# Mutating a nanobody against a DUF6538 protein

The surface this nanobody covers has two parts: an extended stretch at the target's N-terminus, with backbone groups available for hydrogen bonding, and a nearby patch of helix. The target is a DUF6538 domain-containing protein from the Brucella/Ochrobactrum group. All structures and effects on binding here come from computation, not measurement.

Target sequence: MGLTLKYVQKTAAGTFRYHRRVPDDLRTFVGKRELTEFLGTTERQVGVRYVKIHGKFEKILKDALLKSKGATNVPKSDLSCRL

Starting nanobody: EVQLVESGGGLVQPGGSLRLSCAASGFTFSDSPMSWVRQAPGKGLEWIGRIDKGGNTDYNPSLKSLVTISRDNSKNTLYLQMNSLRAEDTATYYCARWVFEYDDEDGDEGSLHIYWGQGTTVTVSS

Predicted complex (target, then binder):
């Protein structure tokens, strides 16, 4: 059996981190070039932390993608309401 | 293809001992750190320990006095020796292999692959 955890890096210090680049067209909606977060110092901590951290960043990027597509279809009146 | 096959489980009395085996294939076993984990019925995964290619071990502190991990690189086999077994040690036991794939040039293609077998069940009961 097997599982692949995307965006997981082992650092030079021997710890683990989540590291994912934000696609260029979503950077302005996310406000960052990269999504990074500490996953722990042990295999056990990675297993405990990964699902929550990955889910959080997936939501950030999904929300940014929806905003990028809505920006082409948003009426001007809706934009004025945000103030 | 990476394959891991756990064996040696069964019914054992409280206070007894048991040695589990993990037969490995599809990778260079002697270069690979290996781990043992377990899952008791109705509970989450619990990490038991790991062993690196040089034979250095690291254990879950709560289990350290009960377990010993060893490897035989000539047989591609990982071992878990368990002593002084208790009813709470009843679980399915898995060997696991962690593989980091090299990143591409910008680093966002890094992946962790975790492989495990079907497990072997240990039941500690009077």
């Amino acid at each position: 059996m097997g599982l692949t955890l995307k965006y997981v890096q082992k650092t030079a210090a021997g710890t683990f981190r989540y590291h994912r680049r934000v696609p260029d067209d979503l950077r302005t909606f996310v406000g960052k070039r990269e999504l990074t977060e500490f996953l722990g110092t042990t295999e056990r901590q990675v297993g405990v932390r990964y699902v929550k951290i990955h889910g959080k960043f997936e939501k950030i990027l999904k929300d940014a993608l929806l905003k990028s597509k809505g920006a082409t279809n948003v009426p001007k009146s809706d934009l004025s309401c945000r103030l | 293809e990476v394959q891991l096959v756990e064996s040696g489980g069964g019914l054992v009395q409280p206070g007894g001992s048991l040695r589990l085996s993990c037969a490995a294939s599809g990778f260079t076993f002697s270069d690979s750190p290996m781990s043992w984990v377990r899952q008791a019925p109705g509970k989450g995964l619990e990490w038991i320990g790991r062993i690196d290619k040089g034979g250095n071990t690291d254990y879950n502190p709560s289990l350290k006095s009960l377990v010993t991990i060893s490897r035989d690189n000539s047989k591609n086999t990982l071992y878990l020796q368990m002593n002084s077994l208790r009813a709470e040690d009843t679980a399915t036991y898995y060997c696991a292999r962690w593989v980091f794939e090299y990143d591409d040039e910008d680093g966002d293609e890094g992946s962790l692959h975790i492989y495990w077998g079907q497990g072997t069940t240990v039941t500690v009961s009077s």

Numbering runs sequentially along each chain, with no antibody scheme. In the starting model, the binder's Gly110, Leu112 and Ile114 in the CDR3 loop, plus framework Trp116, pair backbone to backbone with the target's Tyr7, Leu5, Leu3 and Met1. The binder's Trp47, Arg50 and Trp98 meet the helix. This design is the first lead.

1. How would Asp106Tyr change the binder's engagement with the target? Predicted engagement stays about the same. In CDR3, Asp106 only grazes the target's Arg21, while the tyrosine rests against target Lys6 and Tyr7. A ring offers more packing surface, but the new contacts bring no clear benefit, and the mutation is not kept.

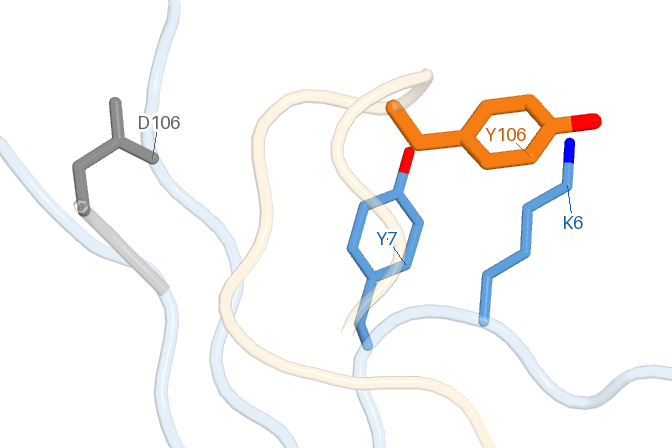
Asp106Tyr near target Lys6 and Tyr7, with the old binder laid onto the new pose, the old side chain gray, the new one orange and target residues blue. The close-ups each come from a single predicted structure, whose polar contacts are dashed; the discussion ignores those that don't recur across predictions.

2. If the budget covers only better predicted binders, does Phe100Tyr with Asp106Tyr qualify? It doesn't; predicted binding is roughly flat. CDR3's Phe100 lies against target Lys10 and Phe16, whereas Tyr100 lies against Gln9 and Lys10 and hydrogen bonds to the backbone of Val8 and Lys10. The binder's Tyr106 makes no lasting contact this time, and its Asp108 gains a salt bridge to target Arg21. The new polar contacts may only repay the cost of shedding water.

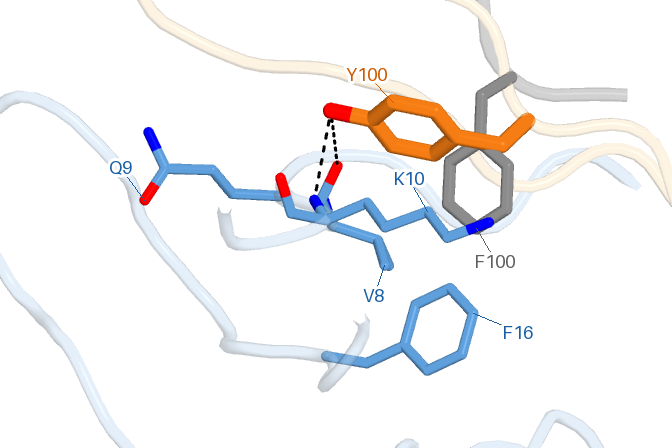
Phe100Tyr beside target Val8, Gln9, Lys10 and Phe16.

3. What happens to predicted affinity with Phe100Thr and Leu112Ser? It falls. In the current lead, these CDR3 side chains cover target Lys10 and Phe16, and Leu5 and Val8, respectively. With both made small and polar, the binder cannot be placed reliably on the target. Lost hydrophobic packing is a plausible cause, though neither mutation can be blamed alone.

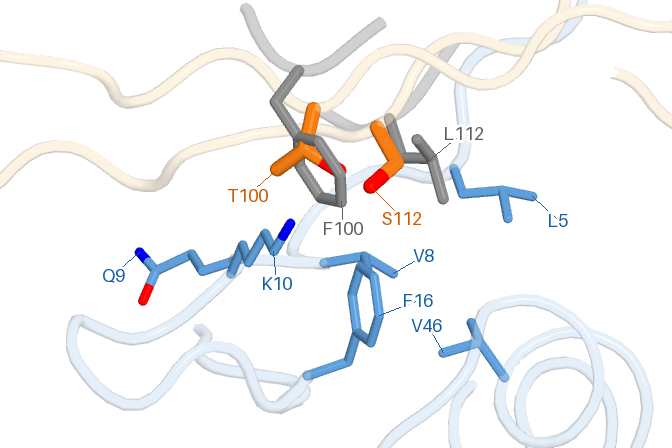
Phe100Thr and Leu112Ser among target Leu5, Val8, Lys10 and Phe16.

4. Are Leu112Ile and His113Thr likely to make the binder stickier? No, it is predicted to be about as sticky as before. Ile112 retains the backbone bond to target Leu5 and the packing against Leu5 and Val8, and also reaches Phe16. Thr113 loses histidine's packing against target Thr4 but still hydrogen bonds to it. The essential chemistry seems preserved, and the starting design remains the current lead.

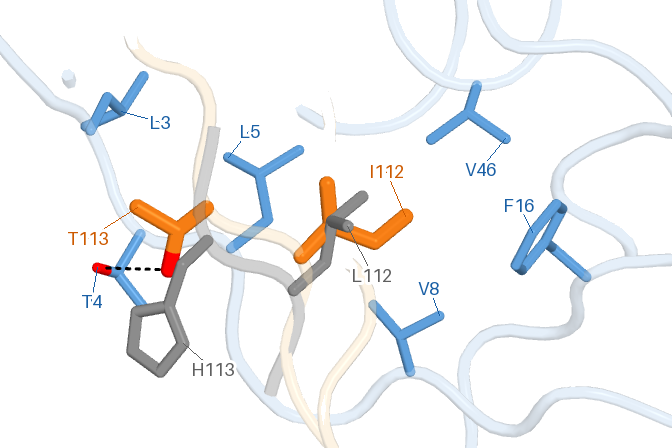
Leu112Ile and His113Thr alongside target Thr4, Leu5, Val8 and Phe16.

5. What would Ser111Gly do to engagement with the target? It weakens predicted engagement. Ser111 only brushes target Thr4, Leu5, Lys6 and Val8, yet the glycine design has no dependable bound arrangement. Those light contacts hardly explain the loss. Glycine's flexibility may make this part of CDR3 harder to hold against the target's backbone.

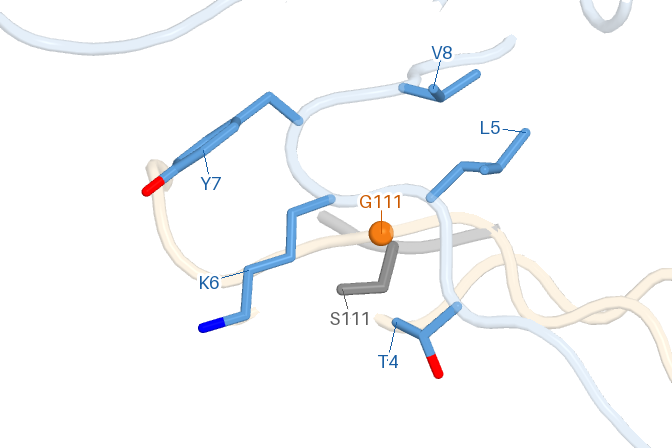
Ser111Gly beside the target stretch from Thr4 to Val8.

6. Does Gly110Leu earn a place on a budget reserved for improvements? It doesn't; predicted binding goes down. Gly110 makes a backbone hydrogen bond with target Tyr7, and with leucine there the binder's placement becomes uncertain. Glycine fits tight spaces and adopts backbone angles that other residues resist, and either property could matter here.

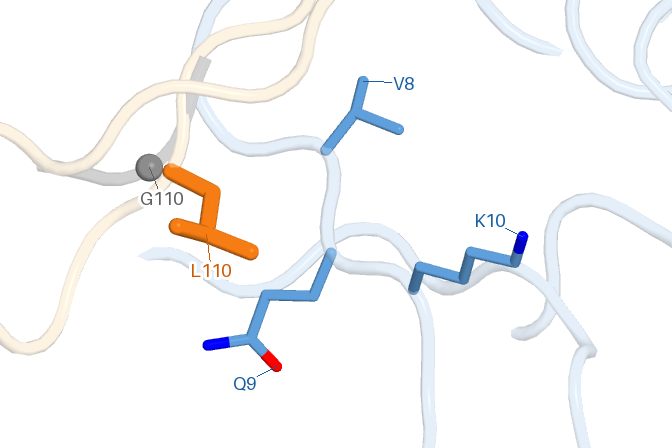
Gly110Leu near target Val8, Gln9 and Lys10.

7. How does predicted affinity respond to Arg50Thr with Gly110Val? It drops. Threonine cannot reproduce the salt bridge from Arg50, in CDR2, to target Glu43, and valine adds a branched side chain where the binder's backbone meets target Tyr7. No trustworthy complex emerges. This fits a preference for glycine at binder position 110, although the two effects cannot be separated.

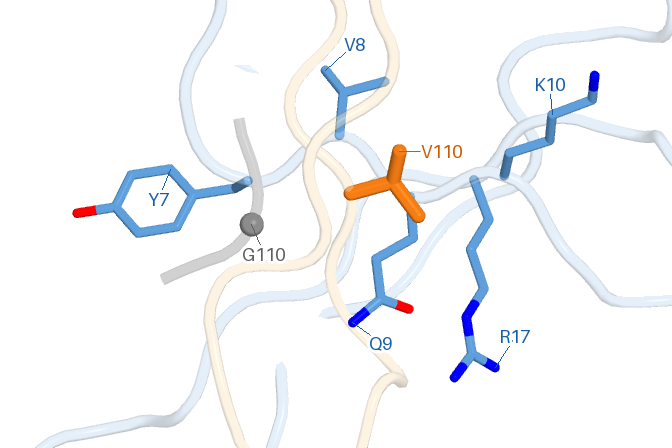
Gly110Val laid onto the earlier design's pose, near target Tyr7, Val8, Gln9, Lys10 and Arg17.

8. Is Arg50Lys with Ile114Phe likely to give a stickier binder? Yes, it is predicted to be far stickier, and it becomes the current lead. Lys50 gives up the salt bridge to target Glu43 and has no stable contact. Phe114 keeps the backbone bond to target Leu3 but loses isoleucine's packing against Leu5. The gains appear elsewhere: binder Trp98 meets target Gly47, binder Asp108 pairs its backbone with target Lys10, and binder Glu109 hydrogen bonds to target His19. The pair may let CDR3 settle into a better fit, but neither mutation can take the credit alone.

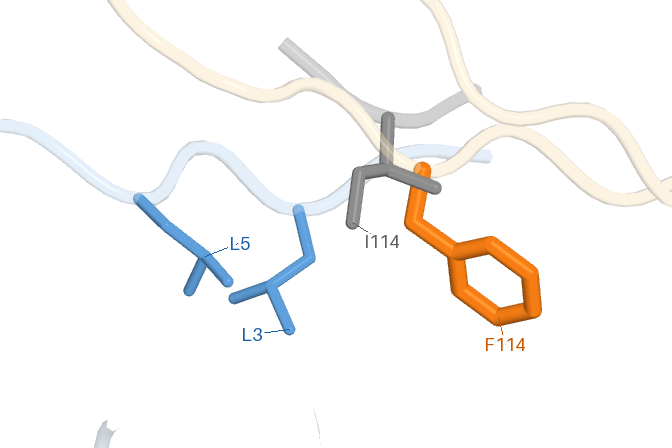
Ile114Phe beside target Leu3 and Leu5.

9. How would Trp98Gln and Tyr115Phe alter the new lead's engagement? They greatly weaken it in the prediction. CDR3's Trp98 spans target Leu5, Glu43 and Gly47, linking strand and helix, while Tyr115 only skims target Met1 and Gly2. The mutated binder finds no convincing position. Losing the broad tryptophan ring is the likelier cause, though this design does not isolate it.

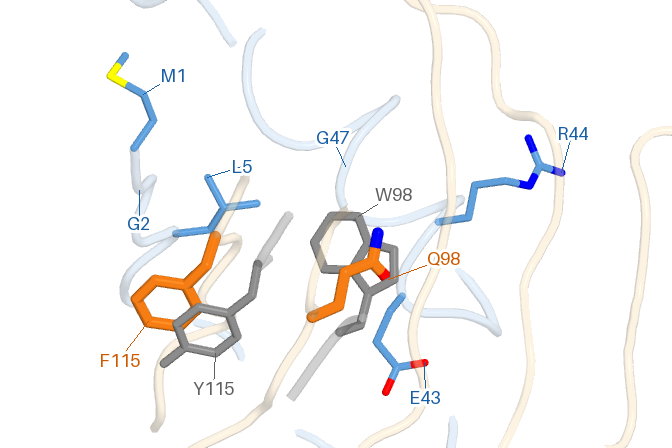
Trp98Gln and Tyr115Phe with target Met1, Gly2, Leu5, Glu43 and Gly47.

10. With money only for gains in predicted binding, does Trp98Lys make the cut? No, predicted binding goes down sharply. Lysine still lies against target Glu43 but loses tryptophan's contacts with Leu5 and Gly47. The binder's Phe114 picks up packing against target Leu5 without making up the difference. A slender, charged chain appears to be a poor substitute for a flat aromatic surface.

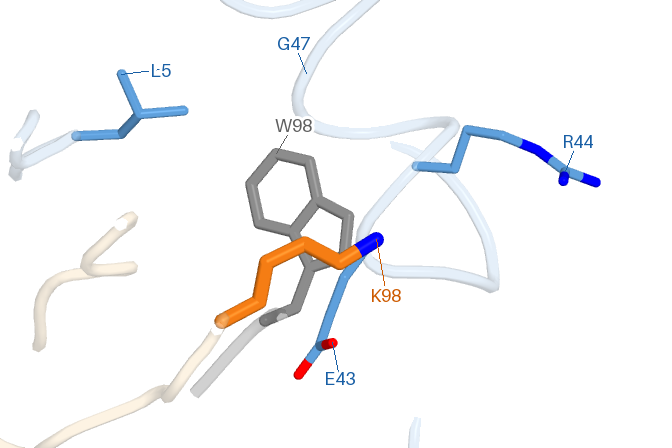
Trp98Lys among target Leu5, Glu43, Arg44 and Gly47.

11. What change in predicted affinity follows Ser111Asn with Leu112Gln? It falls steeply. Ser111 has only glancing contacts, but in the current lead Leu112 nestles against target Leu5, Glu43 and Val46 while bonding to the Leu5 backbone. The new complex is too uncertain to read contacts from. A polar amide probably suits this largely hydrophobic spot badly, and the asparagine may contribute too.

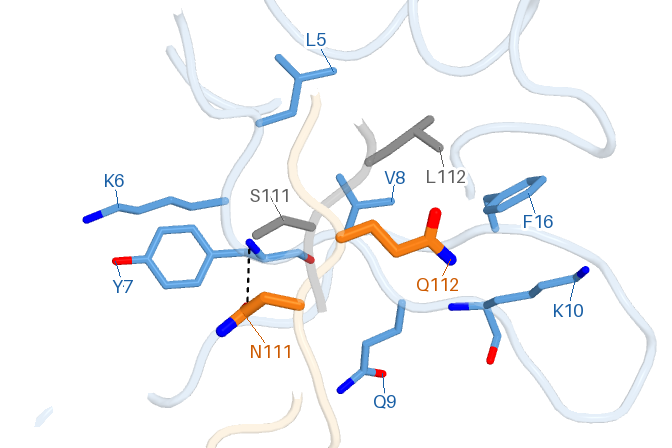
Ser111Asn and Leu112Gln near the target's Leu5 to Lys10 stretch and Phe16.

12. Should Trp98Arg make the binder stickier? No, it is predicted to be much less sticky. Arginine packs against target Glu43 and forms a salt bridge with it, but the contacts with Leu5 and Gly47 disappear. Binder Phe114 again reaches target Leu5, while binder Asp108 loses its backbone bond to target Lys10. Even a matched charge apparently cannot replace tryptophan's shape.

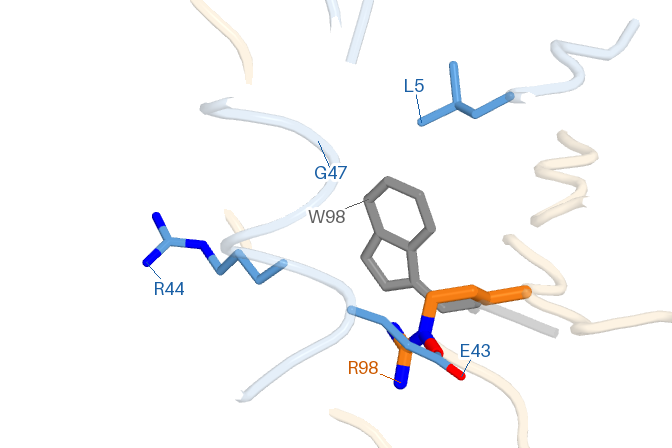
Trp98Arg among target Leu5, Glu43, Arg44 and Gly47.

13. Would Glu109Gly with Leu112Ile qualify if only improvements are funded? It wouldn't; predicted binding drops a long way. Glycine removes the side chain that lies along target Gln9 and His19, while isoleucine reshapes the one touching Leu5, Glu43 and Val46. The bound position is left unresolved. Ile112 is tolerated in design 4, which casts suspicion on a loop loosened by glycine, but that design has a different lead and partner mutation.

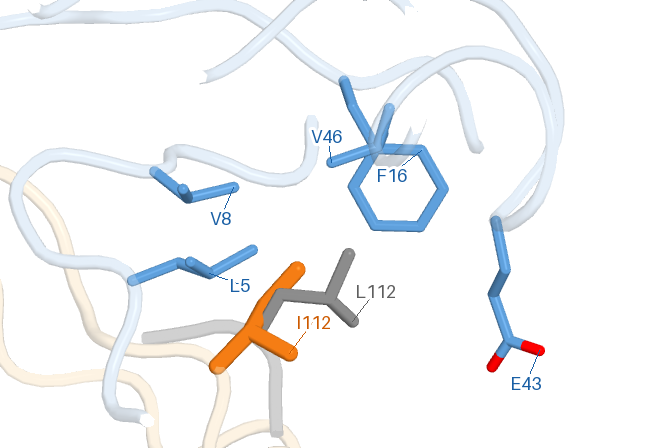
Leu112Ile among target Leu5, Val8, Phe16, Glu43 and Val46.

14. How would Gly110Leu affect engagement when made in the current lead? Predicted engagement becomes much weaker. Gly110 now bonds to the backbone of target Val8, and leucine again leaves the binder without a reliable placement. The same single mutation hurts in two backgrounds, strengthening the inference that this position needs glycine's small size or backbone freedom.

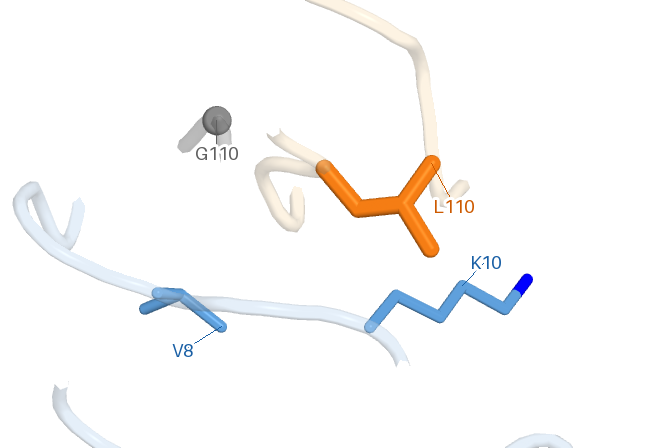
Gly110Leu laid onto the earlier design's pose, beside target Val8 and Lys10.

15. Where does predicted affinity go with Glu109Ala and His113Asn? It holds roughly steady, so the current lead stays. Ala109 gives up the hydrogen bond to target His19 and only lightly touches Val8, Gln9 and His19. Asn113 keeps a hydrogen bond to target Thr4 without histidine's packing, and binder Asp108 loses its backbone bond to target Lys10. Neither lost bond seems essential, unless the two mutations offset each other.

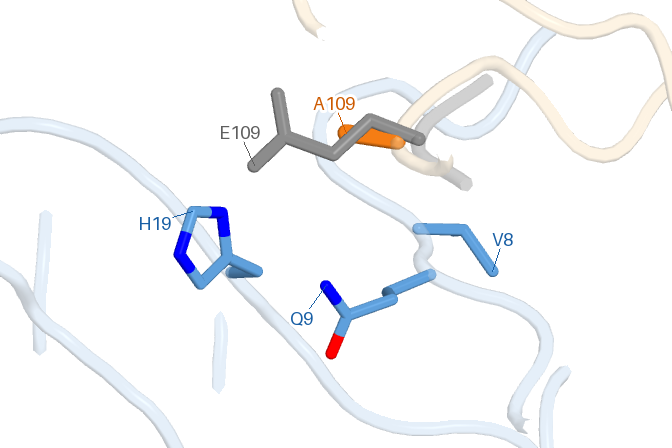
Glu109Ala near target Val8, Gln9 and His19.

16. Is Glu109Leu likely to make the binder stickier toward the target? Yes, it is predicted to be stickier, and the mutation is kept. Leucine cannot make glutamate's hydrogen bond to target His19, but it maintains the packing against Gln9 and His19 and adds Tyr7. A nonpolar side chain probably suits these ring-bearing neighbors because it covers them without partly burying a charge.

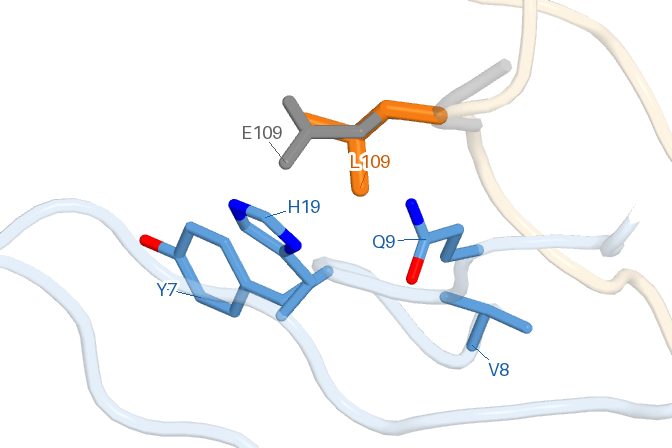
Glu109Leu beside target Tyr7, Val8, Gln9 and His19.

The best design overall is design 16, which carries Arg50Lys, Glu109Leu and Ile114Phe. Its predicted binding is far better than the starting nanobody's, though confidence in the modelled interface is only moderate.

Final nanobody: EVQLVESGGGLVQPGGSLRLSCAASGFTFSDSPMSWVRQAPGKGLEWIGKIDKGGNTDYNPSLKSLVTISRDNSKNTLYLQMNSLRAEDTATYYCARWVFEYDDEDGDLGSLHFYWGQGTTVTVSS

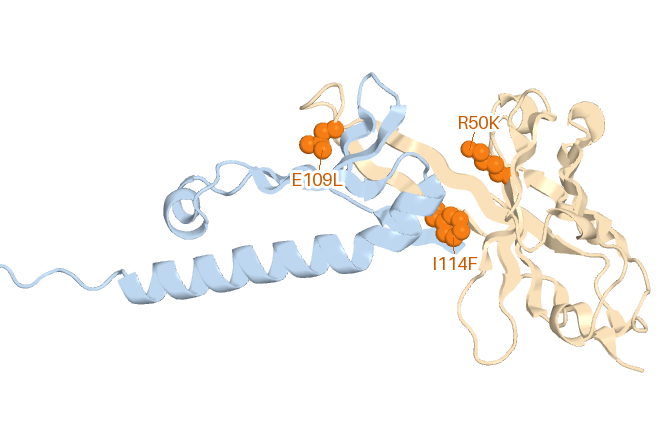
The whole final complex, with the target pale blue, the binder pale orange and the side chains of Lys50, Leu109 and Phe114 as orange spheres.

The predictions favor a binder that pairs its backbone with the target's N-terminal stretch, from Met1 to Lys10, through binder positions 108, 110, 112, 114 and 116. Around that pairing, they favor tryptophan at 98 against target Glu43 and Gly47, a hydrophobic residue such as leucine at 112 between strand and helix, and leucine at 109 against target Tyr7, Gln9 and His19. Lys50 and Phe114 are supported only as a pair. Binder position 100 appears to accept phenylalanine or tyrosine, and 113 several side chains that hydrogen bond to target Thr4. The binder's Trp47 and Trp116 also supply packing, but no mutation tests them.

The predictions argue against a bulky side chain in place of the binder's Gly110, glycine at 111 and a positive charge in place of Trp98. Polar residues at 112 and glycine at 109 also look risky, though that evidence comes from paired mutations. On this surface, preserving CDR3's shape and nonpolar packing appears to count for more than adding salt bridges.